A tryptophan on a loop between helices is the most distinctive residue of this site, its broad indole ring offering a surface for a binder to lean on. It belongs to a DNA-binding CsgD family transcriptional regulator from Arthrobacter bambusae, and the sequence used here may be just one domain of that protein. The binder is a nanobody of 118 residues. All the structures and binding effects that follow are computed, and none has been measured.

The target sequence: MMHAAAGSPFAARISADSSALDWIPADVSVLVIASDGSFSELPGRPAGEQLADGSSLRAAIARQWRSLPPCWRFLWIAPVHGSWHRVSVLRHRADSALVTERRMDPFRGLTRREVDVLHLVADGKTNAEIAQLLWVSTSTVSKHVEHLLQKLGTRSRVGLASTAIREGLHLLESPGLPHYSVTEQPLGLPRPDLDT

The starting nanobody: QVQLVESGGGLVQAGGSLRLSCVVSGSISDDYSVGWYRQAPGKQRELVAAIRSDGDTKYVDSVKGRFTISKDNAKKTVYLQMNSLKPEDTADYFCNLYDWGSPSGEVWGQGTQVTVSS

Predicted starting complex, target first:
Amino acid sequence: MMHAAAGSPFAARISADSSALDWIPADVSVLVIASDGSFSELPGRPAGEQLADGSSLRAAIARQWRSLPPCWRFLWIAPVHGSWHRVSVLRHRADSALVTERRMDPFRGLTRREVDVLHLVADGKTNAEIAQLLWVSTSTVSKHVEHLLQKLGTRSRVGLASTAIREGLHLLESPGLPHYSVTEQPLGLPRPDLDT
Amino acid sequence: QVQLVESGGGLVQAGGSLRLSCVVSGSISDDYSVGWYRQAPGKQRELVAAIRSDGDTKYVDSVKGRFTISKDNAKKTVYLQMNSLKPEDTADYFCNLYDWGSPSGEVWGQGTQVTVSS
């Protein structure tokens, strides 16, 4: 069957060994990305909406997966509906990676803006740097940091960074005005359901 | 809940002008920014210009001196005045709101098409 031979040797090995898929829960979407940036679905594991062909998540992963750590987990917040997804990229040598995606609930009621601030805190940015990157006042950043401390149950900025890493709450791409972060790469047309 | 409605797009000859409007409906805070973005076929969506609630503005280099972003707080409208239009400016133009005092945060409009003929 062409599924077993498509894409990479890593994808073929996973496809040929049916027990390899048993450790991955059925509600987890999986894909393999090969060295040429192409994606392959695994037999019996259709890609979910966020990993569908032409999706912004596929595009974002394809651009940078080679520069990620060999085992990298991140938060993806869907552009259209704001749904939260846990994504993992598990590299197999330099030539392929397994991508997993699973829907999750917002962690402790964090808002997207609180996640943006949390990501930059975990990346070592000061409030002044965050304000400049997000193009917002430093007082607004300070208010968001206070909310983060309360919601995450920690008393320090180091505690925020530790929690973000431990809970996988950092984003694939650094947040900012859209010119500082990845925007969707459609085939030249806006998505008709952006506000649903 | 906040909605953005773009208008003012259309077909225009090179050297001409257009004024895009982005009407913001719903409640927004005192701490926000609105940006105009564009996307040509086969290209990534790029920032064109942005304006913050305090009036500060940003522009991409390729439009400086030709495009002006402005706002009318009474009408809750953000404008993009596009002068000296070039065929390279042909794209779908989108309005984006980033509101720091709102749970929703980021909102996109549905876009308006600008076509510049030579």

Residues are numbered sequentially along each chain, without an antibody numbering scheme. Every mutation is in the binder, and each trial is compared with the parent sequence, meaning the best design up to that point.

What happens with p.Ser33Thr/p.Ser102Ile/p.Ser104Asp, which alters CDR1 and CDR3 together? The combination is predicted to be neutral, and the parent sequence stays. Binder Thr33 rests against the target's loop tryptophan, Trp135, as the serine did. The pose shifts, binder position 102 loses its backbone hydrogen bond to target Arg113, and neither Ile102 nor Asp104 finds a lasting partner.

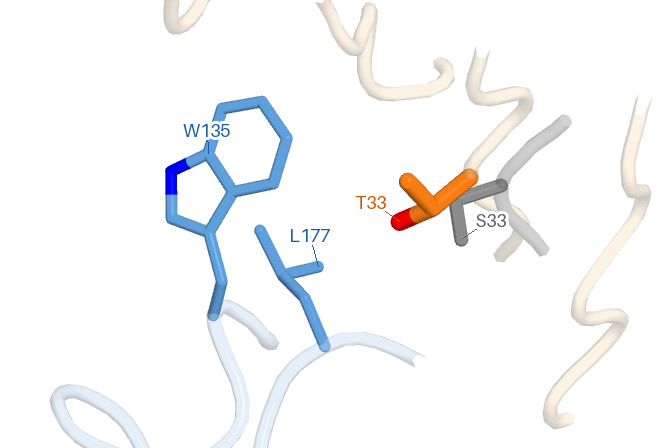
The p.Ser33Thr mutation beside target Trp135 and Leu177, with the old side chain in gray, the new one in orange and target residues in blue. Dashes in these pictures mark polar contacts in a single prediction; the discussion ignores those that don't recur across predictions.

How does an aromatic ring in CDR3 fare, with p.Asp99Tyr? Predicted affinity decreases, so the mutation is dropped. The backbone of binder Asp99 hydrogen-bonds to target Arg113, whereas the tyrosine holds no steady contact. Binder Ser102 also loses its bond to that arginine, and binder Asp31 no longer packs on target Thr140. Since the lost bonds involve backbone atoms, the aspartate may help by shaping the loop.

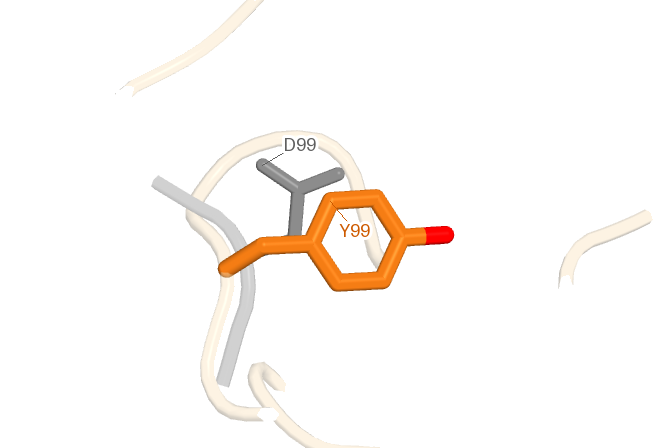
A close-up of p.Asp99Tyr, with no target residue near enough to be drawn.

And the same ring further along CDR3, with p.Ser102Tyr? Predicted affinity hardly moves, leaving the parent sequence in place. The tyrosine gives up the serine's backbone bond to target Arg113, but hydrogen-bonds to target Glu114 and lies against it and the target's His144 and His147. In the shifted pose, gains and losses may simply cancel.

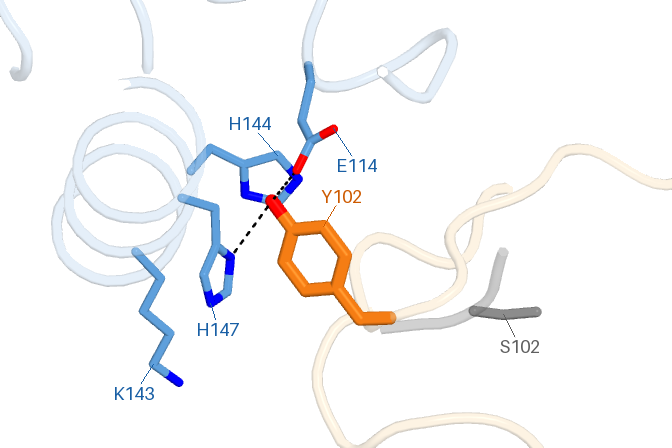
The p.Ser102Tyr mutation with target Glu114, Lys143, His144 and His147, the old binder overlaid on the new pose.

What of p.Ser33Thr/p.Tyr98Arg, which brings a positive charge into CDR3? The pair is predicted to strengthen binding and becomes the parent sequence. Binder Thr33 stays on target Trp135. Binder Tyr98 packed against target Arg113 and hydrogen-bonded to target Asp116, while Arg98 reaches a target loop, bonding to the backbone of Gly176 and packing on Pro178.

That reach may compensate for putting a like charge near target Arg113 and for contacts lost in the new pose, including the hydrogen bond from binder Asp56 to target Trp135. This trial cannot divide the credit between the mutations.

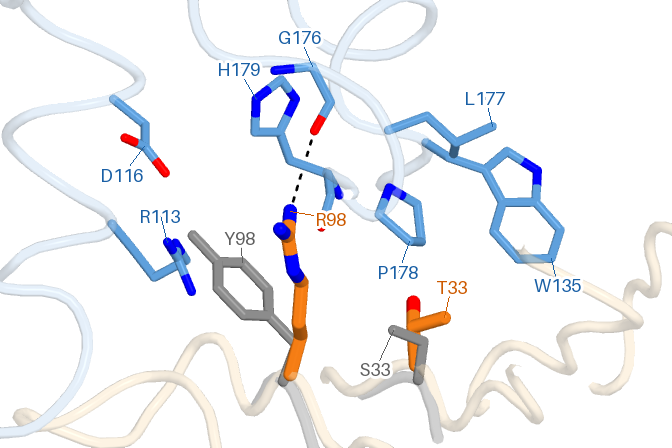
The p.Ser33Thr/p.Tyr98Arg pair with target residues including Arg113, Asp116, Trp135, Gly176 and Pro178.

Does removing a methyl group in CDR2 matter, as in p.Thr57Ser? It is predicted to be neutral and is not kept. The pose moves, but threonine and serine alike only graze target Trp135, so the methyl probably has little to contribute.

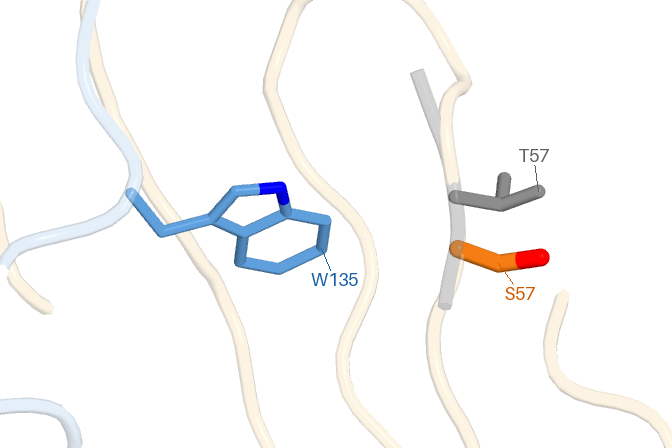
The p.Thr57Ser mutation near target Trp135.

How do CDR2 and CDR3 respond to p.Ala50Tyr/p.Ser104Ala/p.Gly105Trp? The trio is predicted to be strongly deleterious and is discarded. In the parent sequence, binder Ala50 sits against target Trp135, binder Gly105 makes a backbone hydrogen bond to target Arg113, and binder Ser104 has no regular partner. The variant yields no reliable pose. Large rings in place of tiny residues could crowd the interface, although no single mutation can be blamed.

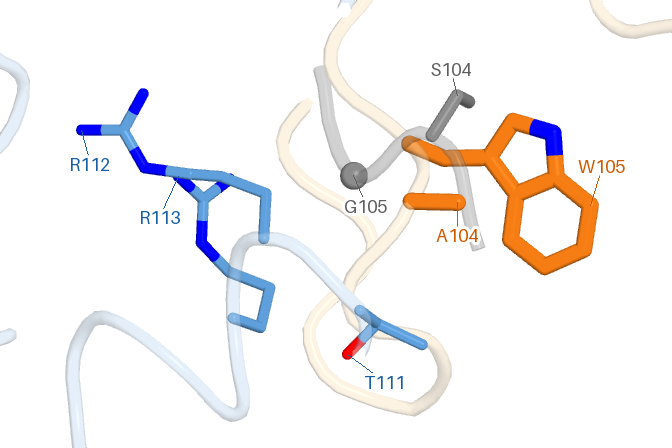
The p.Ser104Ala and p.Gly105Trp mutations near target Thr111, Arg112 and Arg113, overlaid on the parent pose.

What follows from p.Ala50Pro/p.Ile51Ser/p.Trp100Arg, in the same loops? Predicted affinity decreases sharply, and the parent sequence stands. Binder Ala50 leans on target Trp135 and binder Ile51 just brushes it, while binder Trp100 covers the target's Arg113, Leu134, Val136, Thr140 and His144. The variant cannot be placed with confidence. A charged arginine seems ill suited to that partly nonpolar patch, but the other mutations could equally distort the base of CDR2.

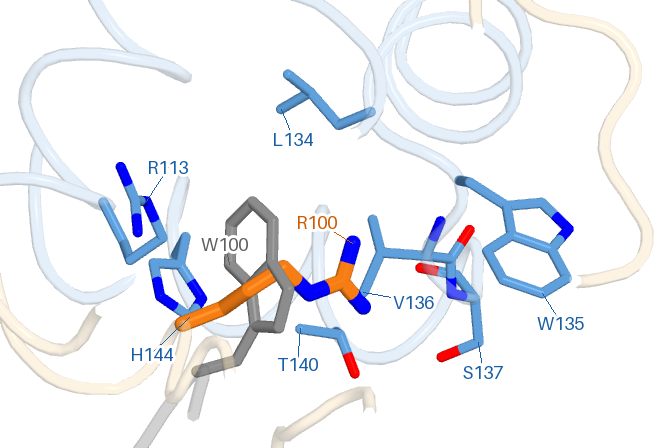
The p.Trp100Arg mutation overlaid on the parent pose, among target residues including Arg113, Leu134, Val136, Thr140 and His144.

What does p.Thr57Ser/p.Ser102Ile/p.Ser104Asp do on the current parent sequence? Predicted affinity increases, and all three mutations are carried forward. Binder Asp104 hydrogen-bonds to the backbone of target Arg112, where the serine had no partner, and the shifted pose lets binder Glu106 form a salt bridge with target Arg113. Binder Ser57 still only skims target Trp135, and binder Ile102 makes no steady contact.

Acidic side chains plausibly suit this basic stretch of the target. Yet each of these mutations has appeared in a neutral trial, so the predicted benefit seems to depend on the combination or on the surrounding sequence, which now includes binder Arg98.

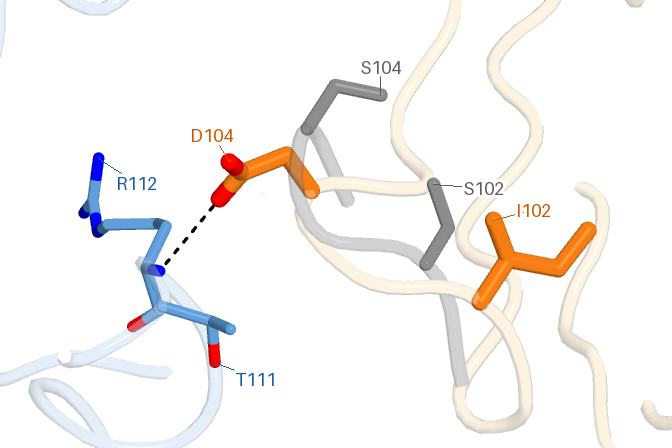
The p.Ser102Ile and p.Ser104Asp mutations with target Thr111 and Arg112.

What if CDR1 gains a ring while CDR3 loses one, in p.Thr33Tyr/p.Trp100Val? This is predicted to weaken binding greatly, and it is set aside. No dependable pose remains. Valine is hydrophobic but probably too short to span the surface that binder Trp100 covers, from target Arg113 and Val117 to His144. Tyrosine may also be too large for the place binder Thr33 occupies against target Trp135, and either could explain the result.

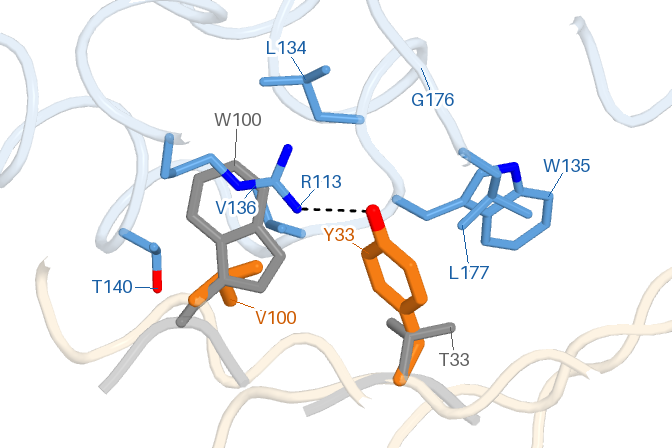
The p.Thr33Tyr/p.Trp100Val pair with target residues including Arg113, Leu134, Trp135, Val136 and Thr140.

How does p.Asn96His/p.Arg98Lys/p.Glu106Arg, which rearranges the charges of CDR3, turn out? A large decrease in affinity is predicted, so the parent sequence is retained. Binder Asn96 scarcely meets target Pro178, binder Arg98 links to the target's Arg113, Gly176 and Pro178, and binder Glu106 pairs with target Arg113. The variant has no trustworthy pose. Reversing the charge at 106 would turn attraction into repulsion, and lysine offers fewer hydrogen-bonding options than arginine, but these effects are not separated.

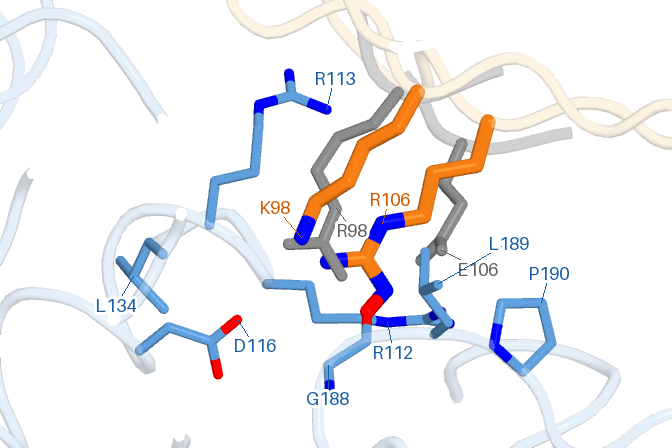
The p.Arg98Lys and p.Glu106Arg mutations with target residues including Arg112, Arg113, Asp116 and Leu134.

What comes of giving a CDR3 glycine a side chain, with p.Gly105Val? It is predicted to be beneficial, and the variant takes over as the parent sequence. Neither residue has a steady target contact here, so the effect looks indirect, perhaps through a less flexible loop.

As the pose shifts, the binder's framework residues Gln44 and Arg45 settle against target Ser56 and Val80, respectively. Binder Asp31 gains a hydrogen bond to target Ser137 while losing its packing on target Thr140. The binder's Tyr37 leaves target Pro178, and its Arg98 lets go of target Gly176.

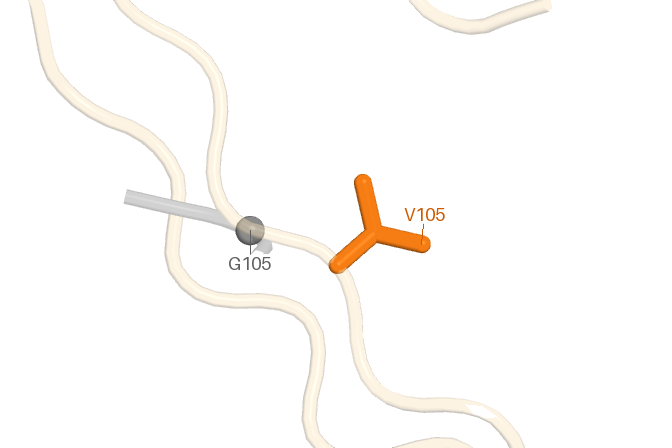
A close-up of p.Gly105Val, with no target residue within drawing range.

What is the effect of p.Arg52Gly/p.Ile102Leu, in CDR2 and CDR3? The pair is predicted to weaken binding and is not adopted. Binder Arg52 lies against target Trp135, which glycine can hardly reach. Binder Ile102, by now resting on target His144 and His147, becomes a leucine that touches target Lys143 and His147 instead.

Binder Arg45 loses target Val80, while the binder's Asp31 and Trp100 pick up target Val136 and Val117, respectively. Uncovering part of the target's indole ring is a plausible cost, though the leucine may share responsibility.

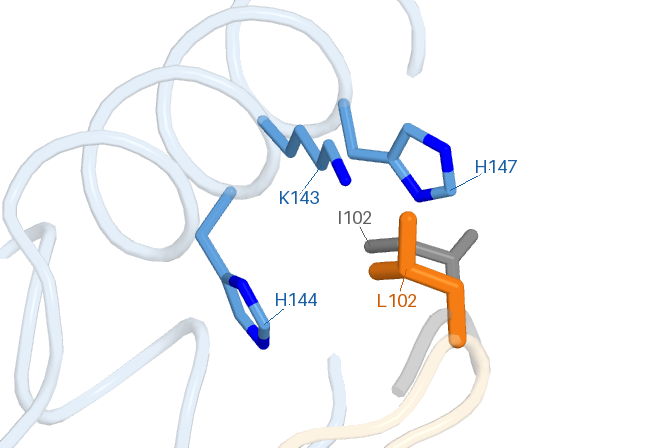
The p.Ile102Leu mutation with target Lys143, His144 and His147.

How does p.Asp31Ile/p.Tyr59His/p.Trp100Tyr, spread over all three CDRs, perform? Predicted affinity falls steeply, and the parent sequence is unchanged. Binder Asp31 hydrogen-bonds to target Ser137 and Thr140, which an isoleucine side chain cannot do. Tyrosine at 100 keeps an aromatic ring but offers less surface than tryptophan, and binder Tyr59 is only at the fringe of target His179. With no credible pose for the variant, the cause remains uncertain.

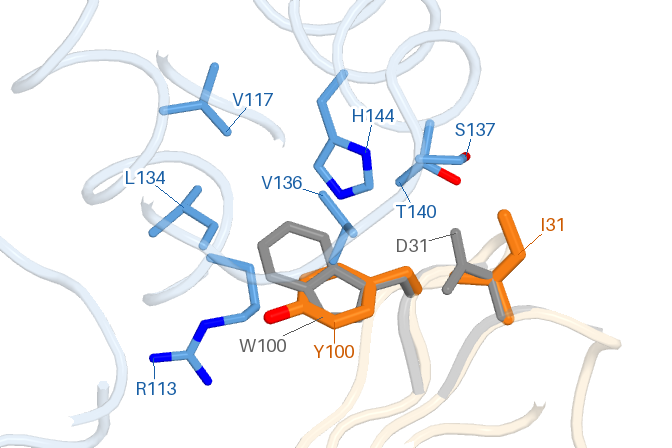
The p.Asp31Ile and p.Trp100Tyr mutations overlaid on the parent pose, with target residues including Arg113, Leu134, Ser137, Thr140 and His144.

What does a proline do at the start of CDR2, in p.Ile51Pro? It is predicted to be highly deleterious and is rejected. Binder Ile51 has only glancing contact with target Trp135, so lost contacts hardly explain why no convincing pose is found. Isoleucine here usually faces the nanobody's core, and proline probably disrupts the strand that presents binder Ala50 and Arg52 to the target.

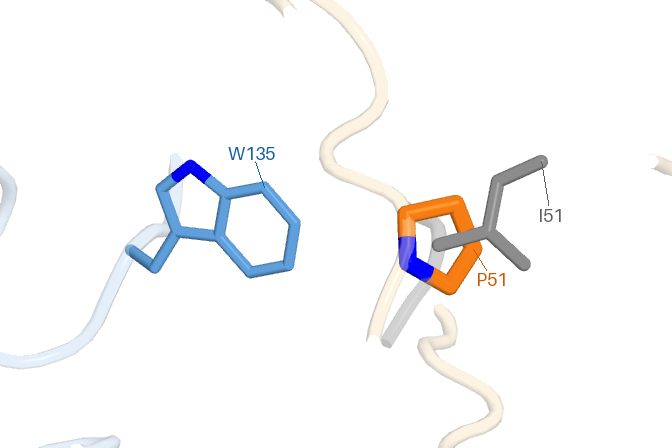
The p.Ile51Pro mutation near target Trp135, overlaid on the parent pose.

What happens when CDR3 regains an original residue through p.Arg98Tyr? The reversal is predicted to weaken binding substantially, so the arginine stays. Tyrosine still packs on target Arg113 and removes the like-charge pairing, yet the pose shifts, and the binder's Gln44, Arg45 and Leu47 lose their packing on the target's Ser56, Val80 and Pro178. This isolated change shows that Arg98 matters in this design, perhaps by holding an orientation that engages the framework.

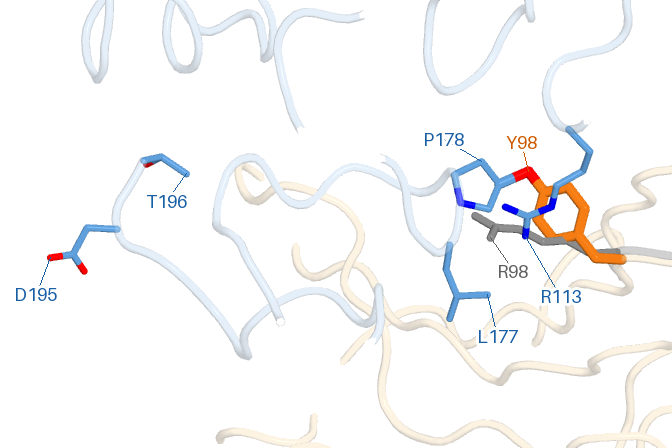
The p.Arg98Tyr mutation with target residues including Arg113, Leu177 and Pro178.

The best design overall carries p.Ser33Thr/p.Thr57Ser/p.Tyr98Arg/p.Ser102Ile/p.Ser104Asp/p.Gly105Val. Its interface is modelled with confidence, and it is predicted to bind far better than the starting nanobody.

Its sequence: QVQLVESGGGLVQAGGSLRLSCVVSGSISDDYTVGWYRQAPGKQRELVAAIRSDGDSKYVDSVKGRFTISKDNAKKTVYLQMNSLKPEDTADYFCNLRDWGIPDVEVWGQGTQVTVSS

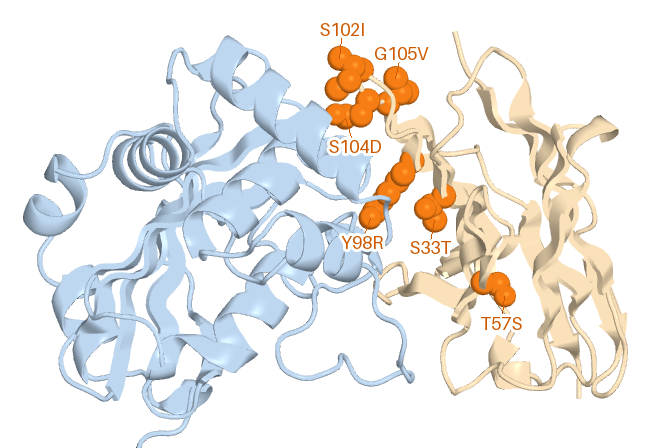
The whole final complex, with the target in pale blue, the binder in pale orange and side chains that differ from the start as orange spheres.

The predictions favor a binder that surrounds target Trp135 with compact residues at 33 and 50, together with Arg52, Asp56 and Lys58. They favor a broad aromatic, binder Trp100, across the target's Arg113, Leu134, Val136, Thr140 and His144, although it is never mutated alone. Binder Asp31 supplies hydrogen bonds to target Ser137 and Thr140, and binder Ile102 covers target His144 and His147.

Around target Arg113, the preferred arrangement has acidic binder side chains, with Glu106 forming a salt bridge and Asp104 bonding to the target's Thr111 and His144. Single mutations also support the binder's Arg98, Asp99 and Val105, which seem to set the loop shape and orientation, while framework residues extend the interface to target Ser56, Val80 and Pro178.

The predictions argue most directly against proline at binder position 51 and tyrosine at 98 or 99. Combined mutations also warn, less specifically, against bulky rings at binder positions 33, 50 and 105, removing the side chain at 52, replacing Asp31 or Trp100, and putting a positive charge at 106.